# Side-chain changes in a minibinder for an Achromobacter YrhB domain

The target was a YrhB domain-containing protein from Achromobacter, and the sequence used may represent one domain of it.

Target sequence: MDIDEARAVAEFYIAENMHPALQDSYIIVDDGVIVTRVGWYFPYQSRAYMETGNIDFALVGNWPIFVGIDGSCSGGAIPDLRVK

The starting design was a helical minibinder of 69 residues: SRRARAIRRLRRALEKAVREVEAAEGVTIEISDKDALKTILELLDASSPMSDEELLARFKWFLFVFTRR

Folding the sequences together gives this model.
């Protein structure tokens, strides 16, 4: 599985499991993707926040979606928090 | 009040998270006082069962993503 396939898996996970406000959606923040030997962590955020900068729409405290190279997918996946 | 105390607790966690991410990433994080308060309020209702370590971790993750948007 490559990153483009993994991203599609993460997008499907968002569509099936998350419920943004009627006129909003949650999108992957591509510049924040963490690549590991066993998979990918896909951060996500409100499209409304990303398009407008209005923090009222921002998601805070939401852990990324993890997609493994084996095709597994899980929400709430906590990455290594040792930020350099 | 209880709410004011919770806000102060989250503000301390956010301020610490800013310092740690700035040091780790070698960046300056510019977040207005208004946006900082709103960020705190977004986590406030869920924060009650969270430890200080978990609050710090969630704010560090938010800021990690924030710096990469």

Much of the site lay in the target's loops, notably the stretch from A58 to P64, which offered both nonpolar side chains and backbone groups for hydrogen bonding. The binder's second helix lay against target I55, D56 and V60. Its third helix reached from target V60 and W63 across I34 and P43 to D31.

All structures and binding outcomes described here were computed by a model, and none was measured. Each variant carried one change and was compared with its parent, the best design up to that point.

## T39R

Binder T39, in the second helix, rested against target V60. Following T39R, the complex was predicted to be far less stable, and the binder could not be placed reliably. A long, charged arginine may have been hard to fit where a small threonine had met a nonpolar side chain.

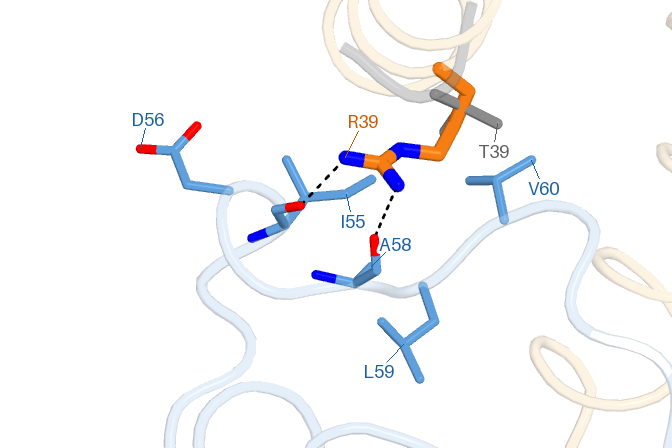
T39R is shown with target I55, D56 and V60, with the old side chain in gray, the new one in orange and target residues in blue. The close-ups each come from a single predicted structure, whose polar contacts are dashed; the description keeps to bonds found in a majority of the models.

## A57V

Binder A57, in the third helix, touched target W63. As a result of A57V, much of the predicted affinity was lost. No dependable binding arrangement emerged, but a β-branched valine, less suited to a helix than alanine, may have crowded the tryptophan.

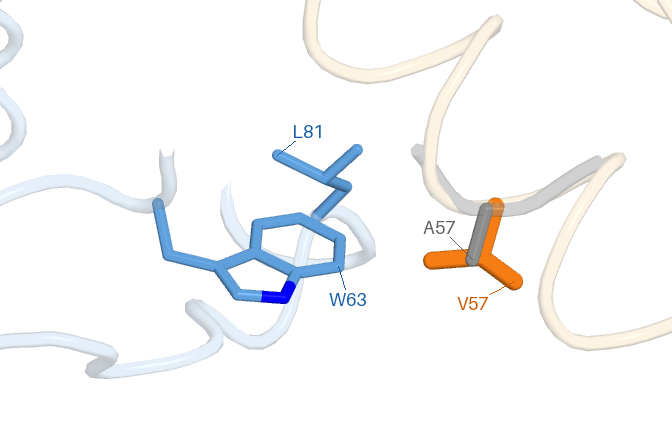
A57V is shown beside target W63 and L81.

## R69L

The binder's last residue, R69, lay in a loop against target M50. In terms of modelled binding, R69L was a large step backward, and the binder's position became uncertain. Although leucine often pairs well with methionine, this position may have needed arginine's reach or polar tip.

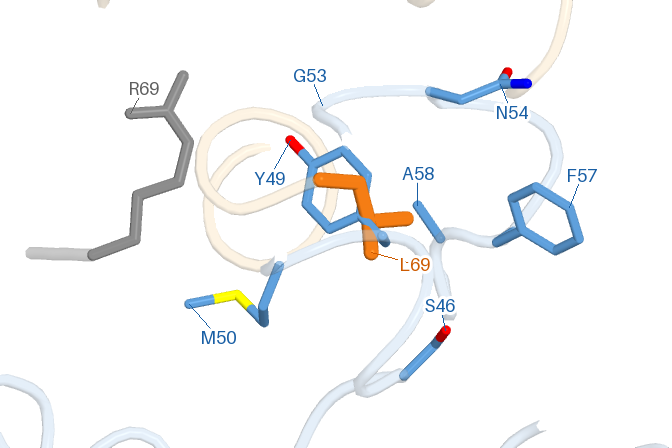
R69L is laid onto the parent's pose near target Y49, M50 and G53.

## K60R

Binder K60, in the third helix, had no lasting contact with the target. The K60R variant was predicted to be far less able to bind, and it adopted no well-defined pose. The contacts did not explain so large an effect from a conservative change.

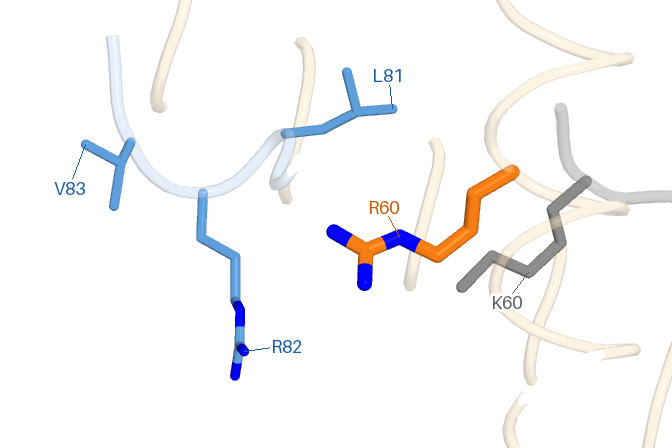
K60R is shown with target L81, R82 and V83.

## A24G

Binder A24 sat in the first helix and did not consistently touch the target. Following A24G, the computed complex was far less stable and its geometry uncertain. Glycine's flexibility may have weakened the helix, an indirect effect that the contacts could not confirm.

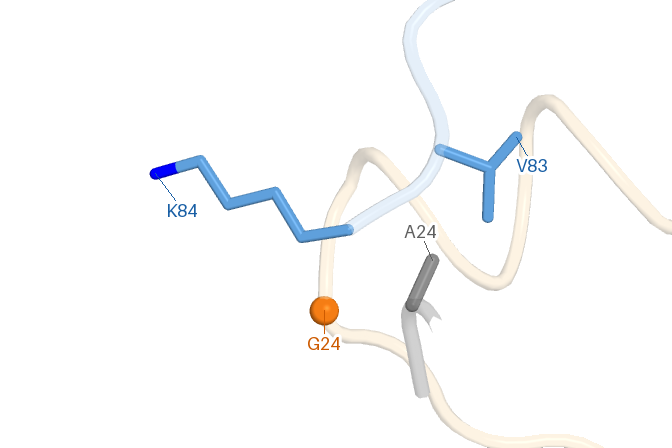
A24G is laid onto the parent's pose near target V83 and K84.

## R68P

Binder R68, at the end of the third helix, lay against target D31 and G32. With R68P, predicted affinity fell sharply, and no reliable pose remained. Proline lacks both arginine's reach and a backbone NH, so it may have given up those contacts and distorted the end of the helix.

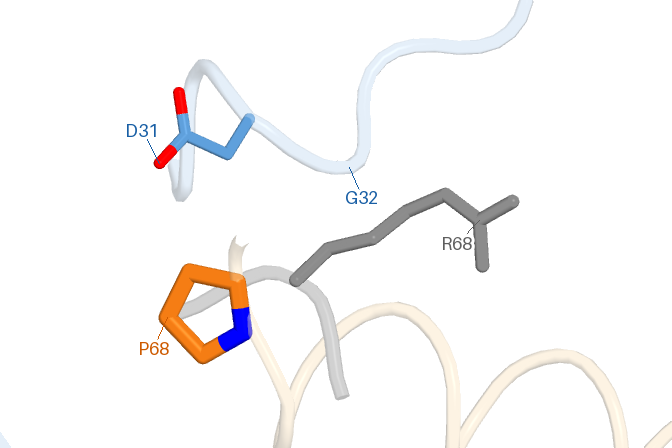
R68P is shown beside target D31 and G32.

## K60E

K60E reversed the charge of binder K60, which had no steady partner on the target. For predicted binding, this was a major setback, and the binder's placement was unresolved. Because arginine had also fared badly here, loss of positive charge could not account for both results.

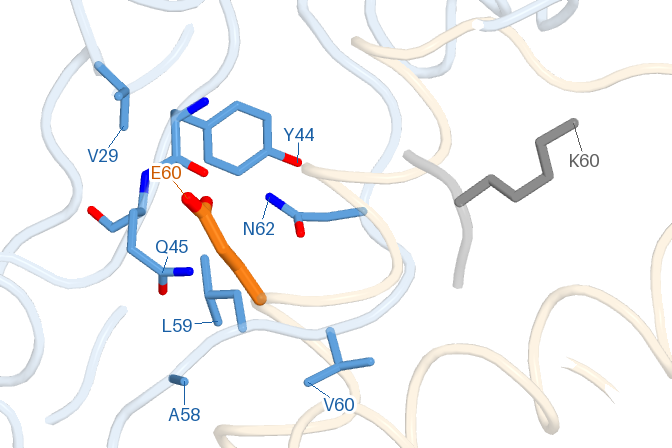
K60E is laid onto the parent's pose, with target Q45, L59, V60 and N62 among the residues drawn.

## R68W

R68W put a large aromatic ring where the binder's arginine had met target D31 and G32. The variant was expected to be much less able to bind, and it could not be positioned with confidence. A rigid indole may have suited this small, polar patch poorly. The starting design remained the parent.

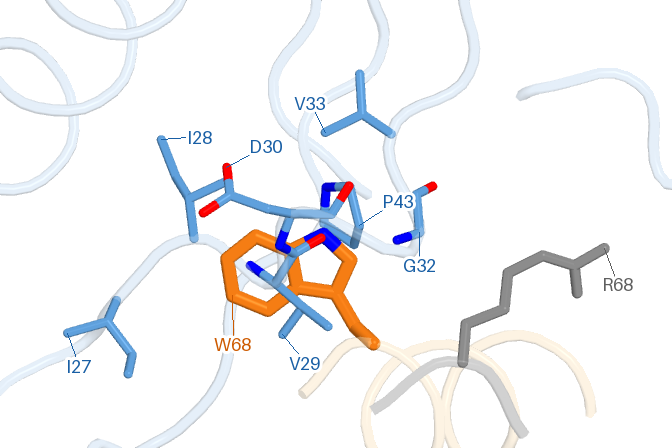
R68W is laid onto the parent's pose near target V29, D30 and G32.

## E42K

Binder E42, in the second helix, touched target V60. Following E42K, the complex was predicted to be far more stable, and this variant became the parent.

The lysine kept the V60 contact, lay along target I55, D56 and A58, and formed hydrogen bonds to their backbone. Its ammonium group can donate to carbonyl oxygens, as a glutamate carboxylate cannot, which probably explained the gain. A positive charge may also have suited the neighborhood of target D56. Elsewhere, binder R68 now sat near the like charge of target K84.

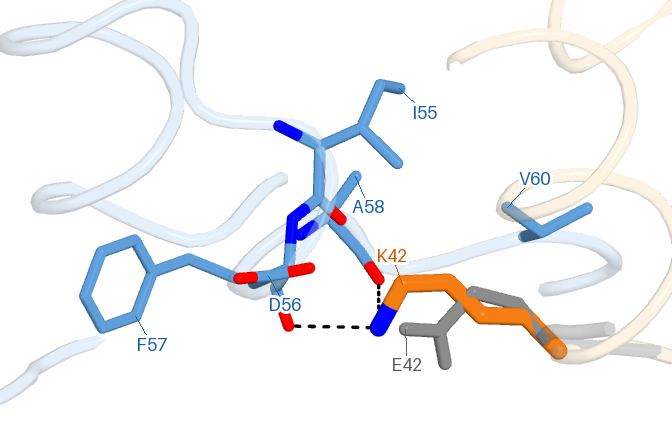
E42K is shown with target I55, D56, A58 and V60.

## R68N

In the new parent, binder R68 touched target D31 and G32, hydrogen-bonded to the D31 backbone and lay near target K84. As a result of R68N, predicted affinity was essentially neither gained nor lost, and the change was not kept. Asparagine only grazed D31 and G32, and binder R69 lost a contact with target Y49. Relief of charge repulsion may have offset the weaker contacts.

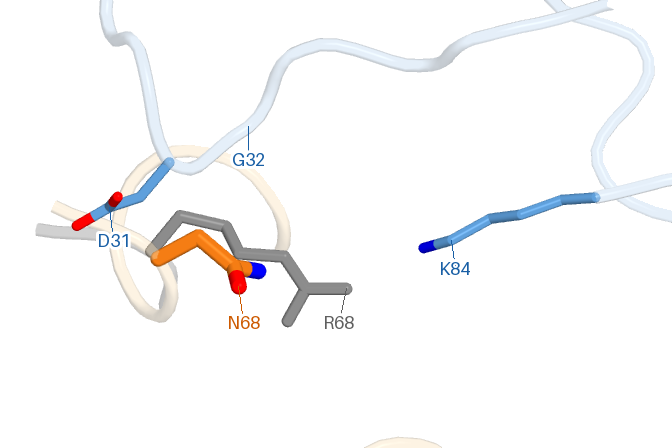
R68N is shown with target D31, G32 and K84.

## A57W

A57W greatly enlarged the binder's alanine beside target W63. In terms of computed binding, it was a step backward. The tryptophan touched target L81 as well as W63, and binder R69 reached target G53, so the added contacts did not explain the result. Together with A57V, it suggested that a small residue fitted best here.

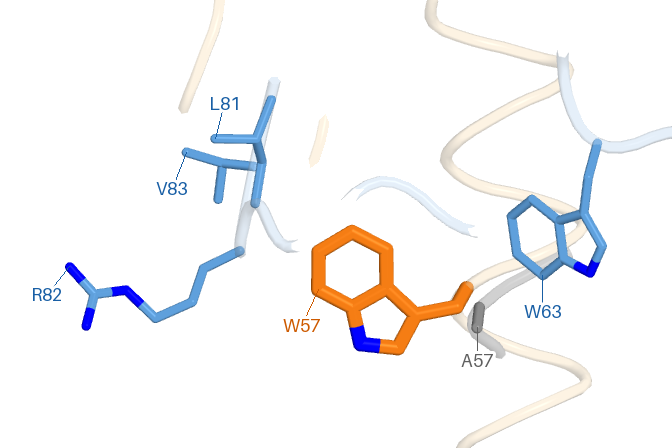
A57W is shown with target W63, L81, R82 and V83.

## W61Y

Binder W61, in the third helix, nestled among target I34, P43, W63, P64, P79 and L81 and hydrogen-bonded to the backbone of target N62. The W61Y variant was predicted to be less able to bind. Tyrosine kept most of these neighbors but lost I34 and the hydrogen bond, suggesting that its smaller ring filled the site less well. Binder R68 also moved out of range of target K84, evidently without making up the loss.

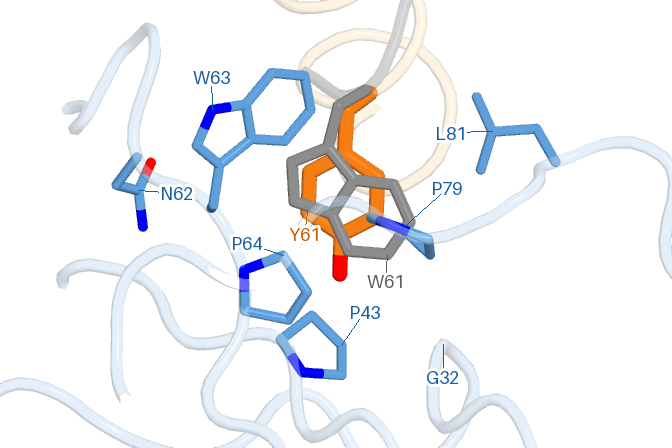
W61Y is shown among target P43, N62, W63, P64 and P79.

## R68K

Binder R68 still lay on target D31 and G32, bonded to the D31 backbone and close to target K84. Following R68K, the modelled complex was more stable, and the change was carried forward with E42K.

Lysine gave up the hydrogen bond but stayed against D31 and G32, and it no longer approached K84. It may thus have eased the repulsion while preserving packing that asparagine had largely lost. A preference for a slender, flexible chain would also fit the results for proline and tryptophan.

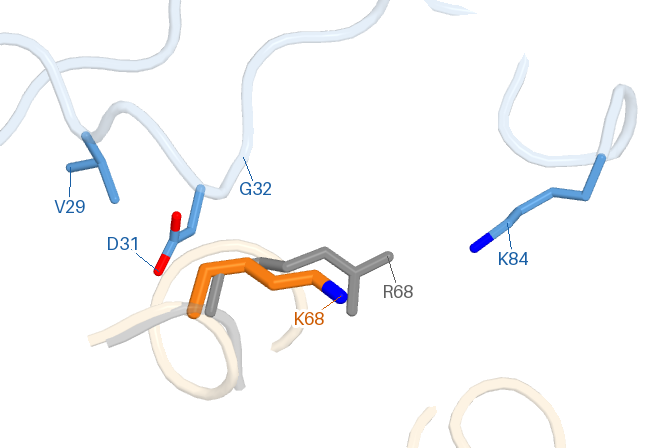
R68K is shown with target V29, D31, G32 and K84.

## V65M

Binder V65, in the third helix, sat against target V29 and P43. As a result of V65M, predicted affinity declined. Methionine kept both partners, and binder F62 gained target Y49 and A58, but binder K38 and K68 lost their packing against target D56 and G32, respectively. The longer side chain may have shifted the binder into a poorer overall fit.

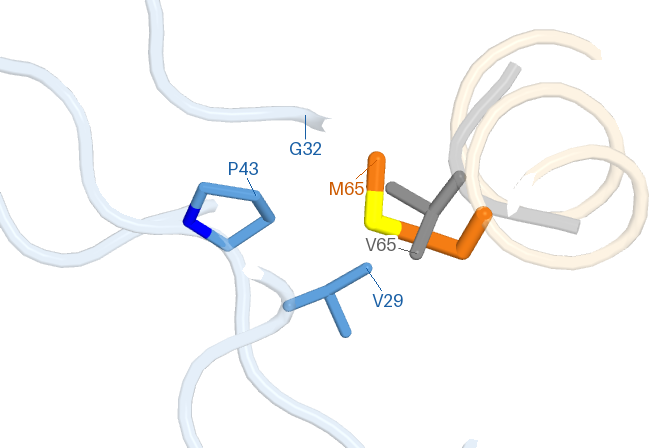
V65M is shown with target V29, G32 and P43.

## E25R

Binder E25, in the first helix, formed a salt bridge with target K84. In terms of predicted binding, E25R was neither a clear gain nor a clear loss, and the parent was retained. Arginine found no regular partner. Binder F62 gained contacts around target A58, while binder F64 and V65 lost target G32 and V29, respectively. The salt bridge apparently contributed little, or these shifts compensated for it.

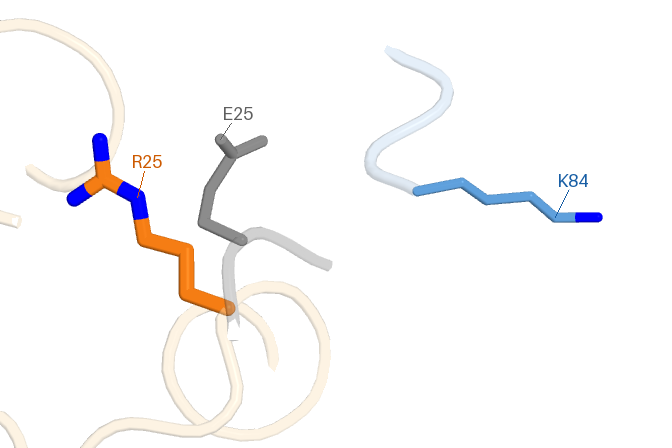
E25R is shown with target K84.

## R58A

Binder R58, in the third helix, touched target G61 and W63 and hydrogen-bonded to the G61 backbone. R58A was expected to leave the binder less able to bind. Alanine kept only the W63 contact, and binder W61 lost its bond to target N62. New contacts elsewhere, including binder L43 with target V60, did not compensate. The arginine probably helped hold this target loop against the helix.

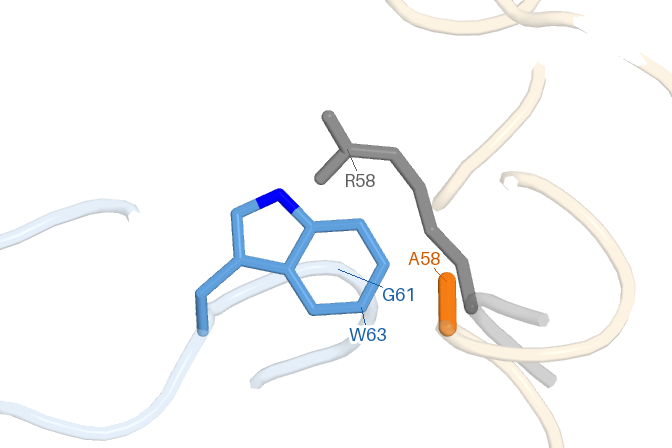
R58A is shown beside target G61 and W63.

## F62I

Binder F62, in the third helix, leaned on target V60. Following F62I, the complex was computed to be about equally stable, and the change was not adopted. Isoleucine touched target V60 and G61, so the aromatic ring appeared dispensable.

Gains and losses around it seemed to balance. Binder F66 reached target I55 and A58, and binder L43 reached target V60. Meanwhile, binder K38, K42 and A57 lost packing against target D56, A58 and W63, respectively.

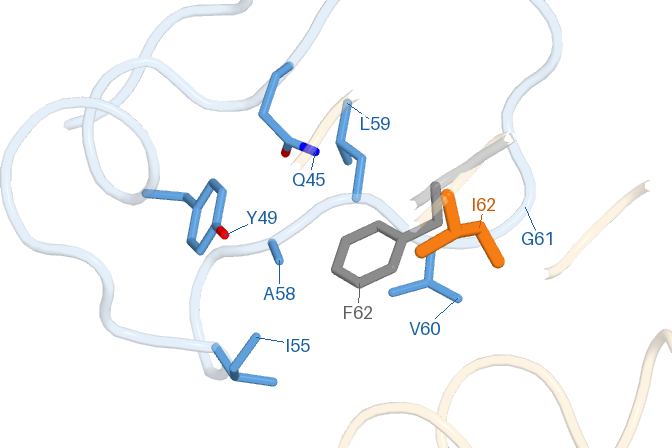
F62I is shown with target A58, L59, V60 and G61.

## F62Q

F62Q replaced the same binder phenylalanine, next to target V60, with a polar amide. As a result, predicted affinity was gained, and this variant became the parent.

Glutamine kept the V60 contact and hydrogen-bonded to the backbone of target L59 and G61, while binder R69 gained a bond to the backbone of target M50. The new F66 contacts and the packing losses matched those seen with isoleucine, which had brought no advantage. The added hydrogen bonds were therefore the likelier source of the gain.

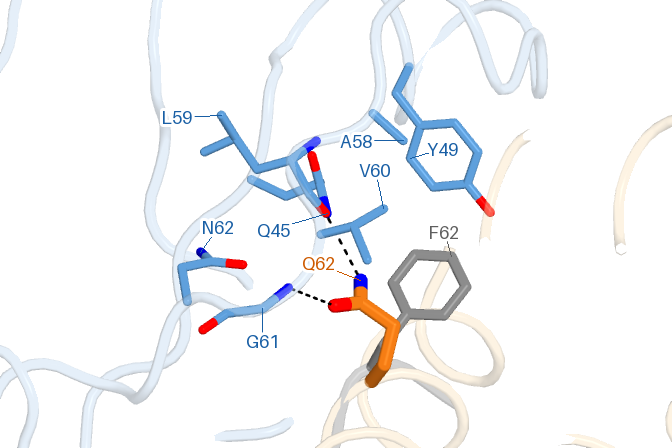
F62Q is shown with target L59, V60, G61 and N62.

## F66L

Binder F66, in the third helix, now lay across target Y49, I55 and A58. In terms of modelled binding, F66L was a step down from the parent. Leucine reached only Y49. Binder K42 also lost its packing on target I55, and binder R69 on target Y49 and G53, although binder A57 and K68 regained contacts. The phenyl ring's breadth was probably needed to span this patch.

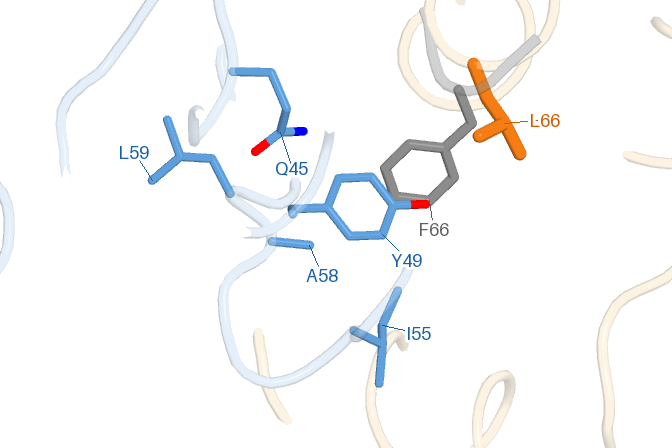
F66L is shown with target Y49, I55 and A58.

## The resulting design

The best design combined E42K, F62Q and R68K, and it was predicted to bind far better than the start, with a confidently modelled interface.

Final sequence: SRRARAIRRLRRALEKAVREVEAAEGVTIEISDKDALKTILKLLDASSPMSDEELLARFKWQLFVFTKR

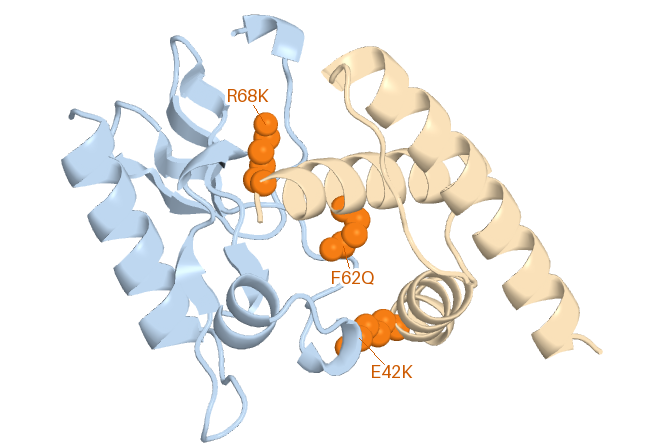
The whole final complex is shown with the target in pale blue, the binder in pale orange and the side chains that differ from the start as orange spheres.

## What the predictions favored

The predictions favored side chains that could hydrogen-bond to the target's backbone. Binder K42 did so at target D56 and A58, binder Q62 at target L59 and G61, and binder R58 at target G61. Nonpolar residues of the right size complemented these bonds: binder W61 among target I34, P43, W63, P64 and P79, binder F66 across target Y49, I55 and A58, and the compact binder V65 against target V29 and P43. At the binder's end, long, flexible cations fared best, with lysine at 68 and arginine at 69.

In the binder, the predictions disfavored glutamate at 42, larger residues at 39, 57 and 65, smaller ones at 58, 61 and 66, proline or tryptophan at 68, and leucine at 69. Glycine at 24 and both replacements of K60 were also costly. The changes at 24, 39, 60 and 69 were tested only in the starting design, whose pose was easily lost, so those warnings may not transfer to other designs. Overall, matching the target's backbone groups and shape appeared to matter more than simply adding contacts.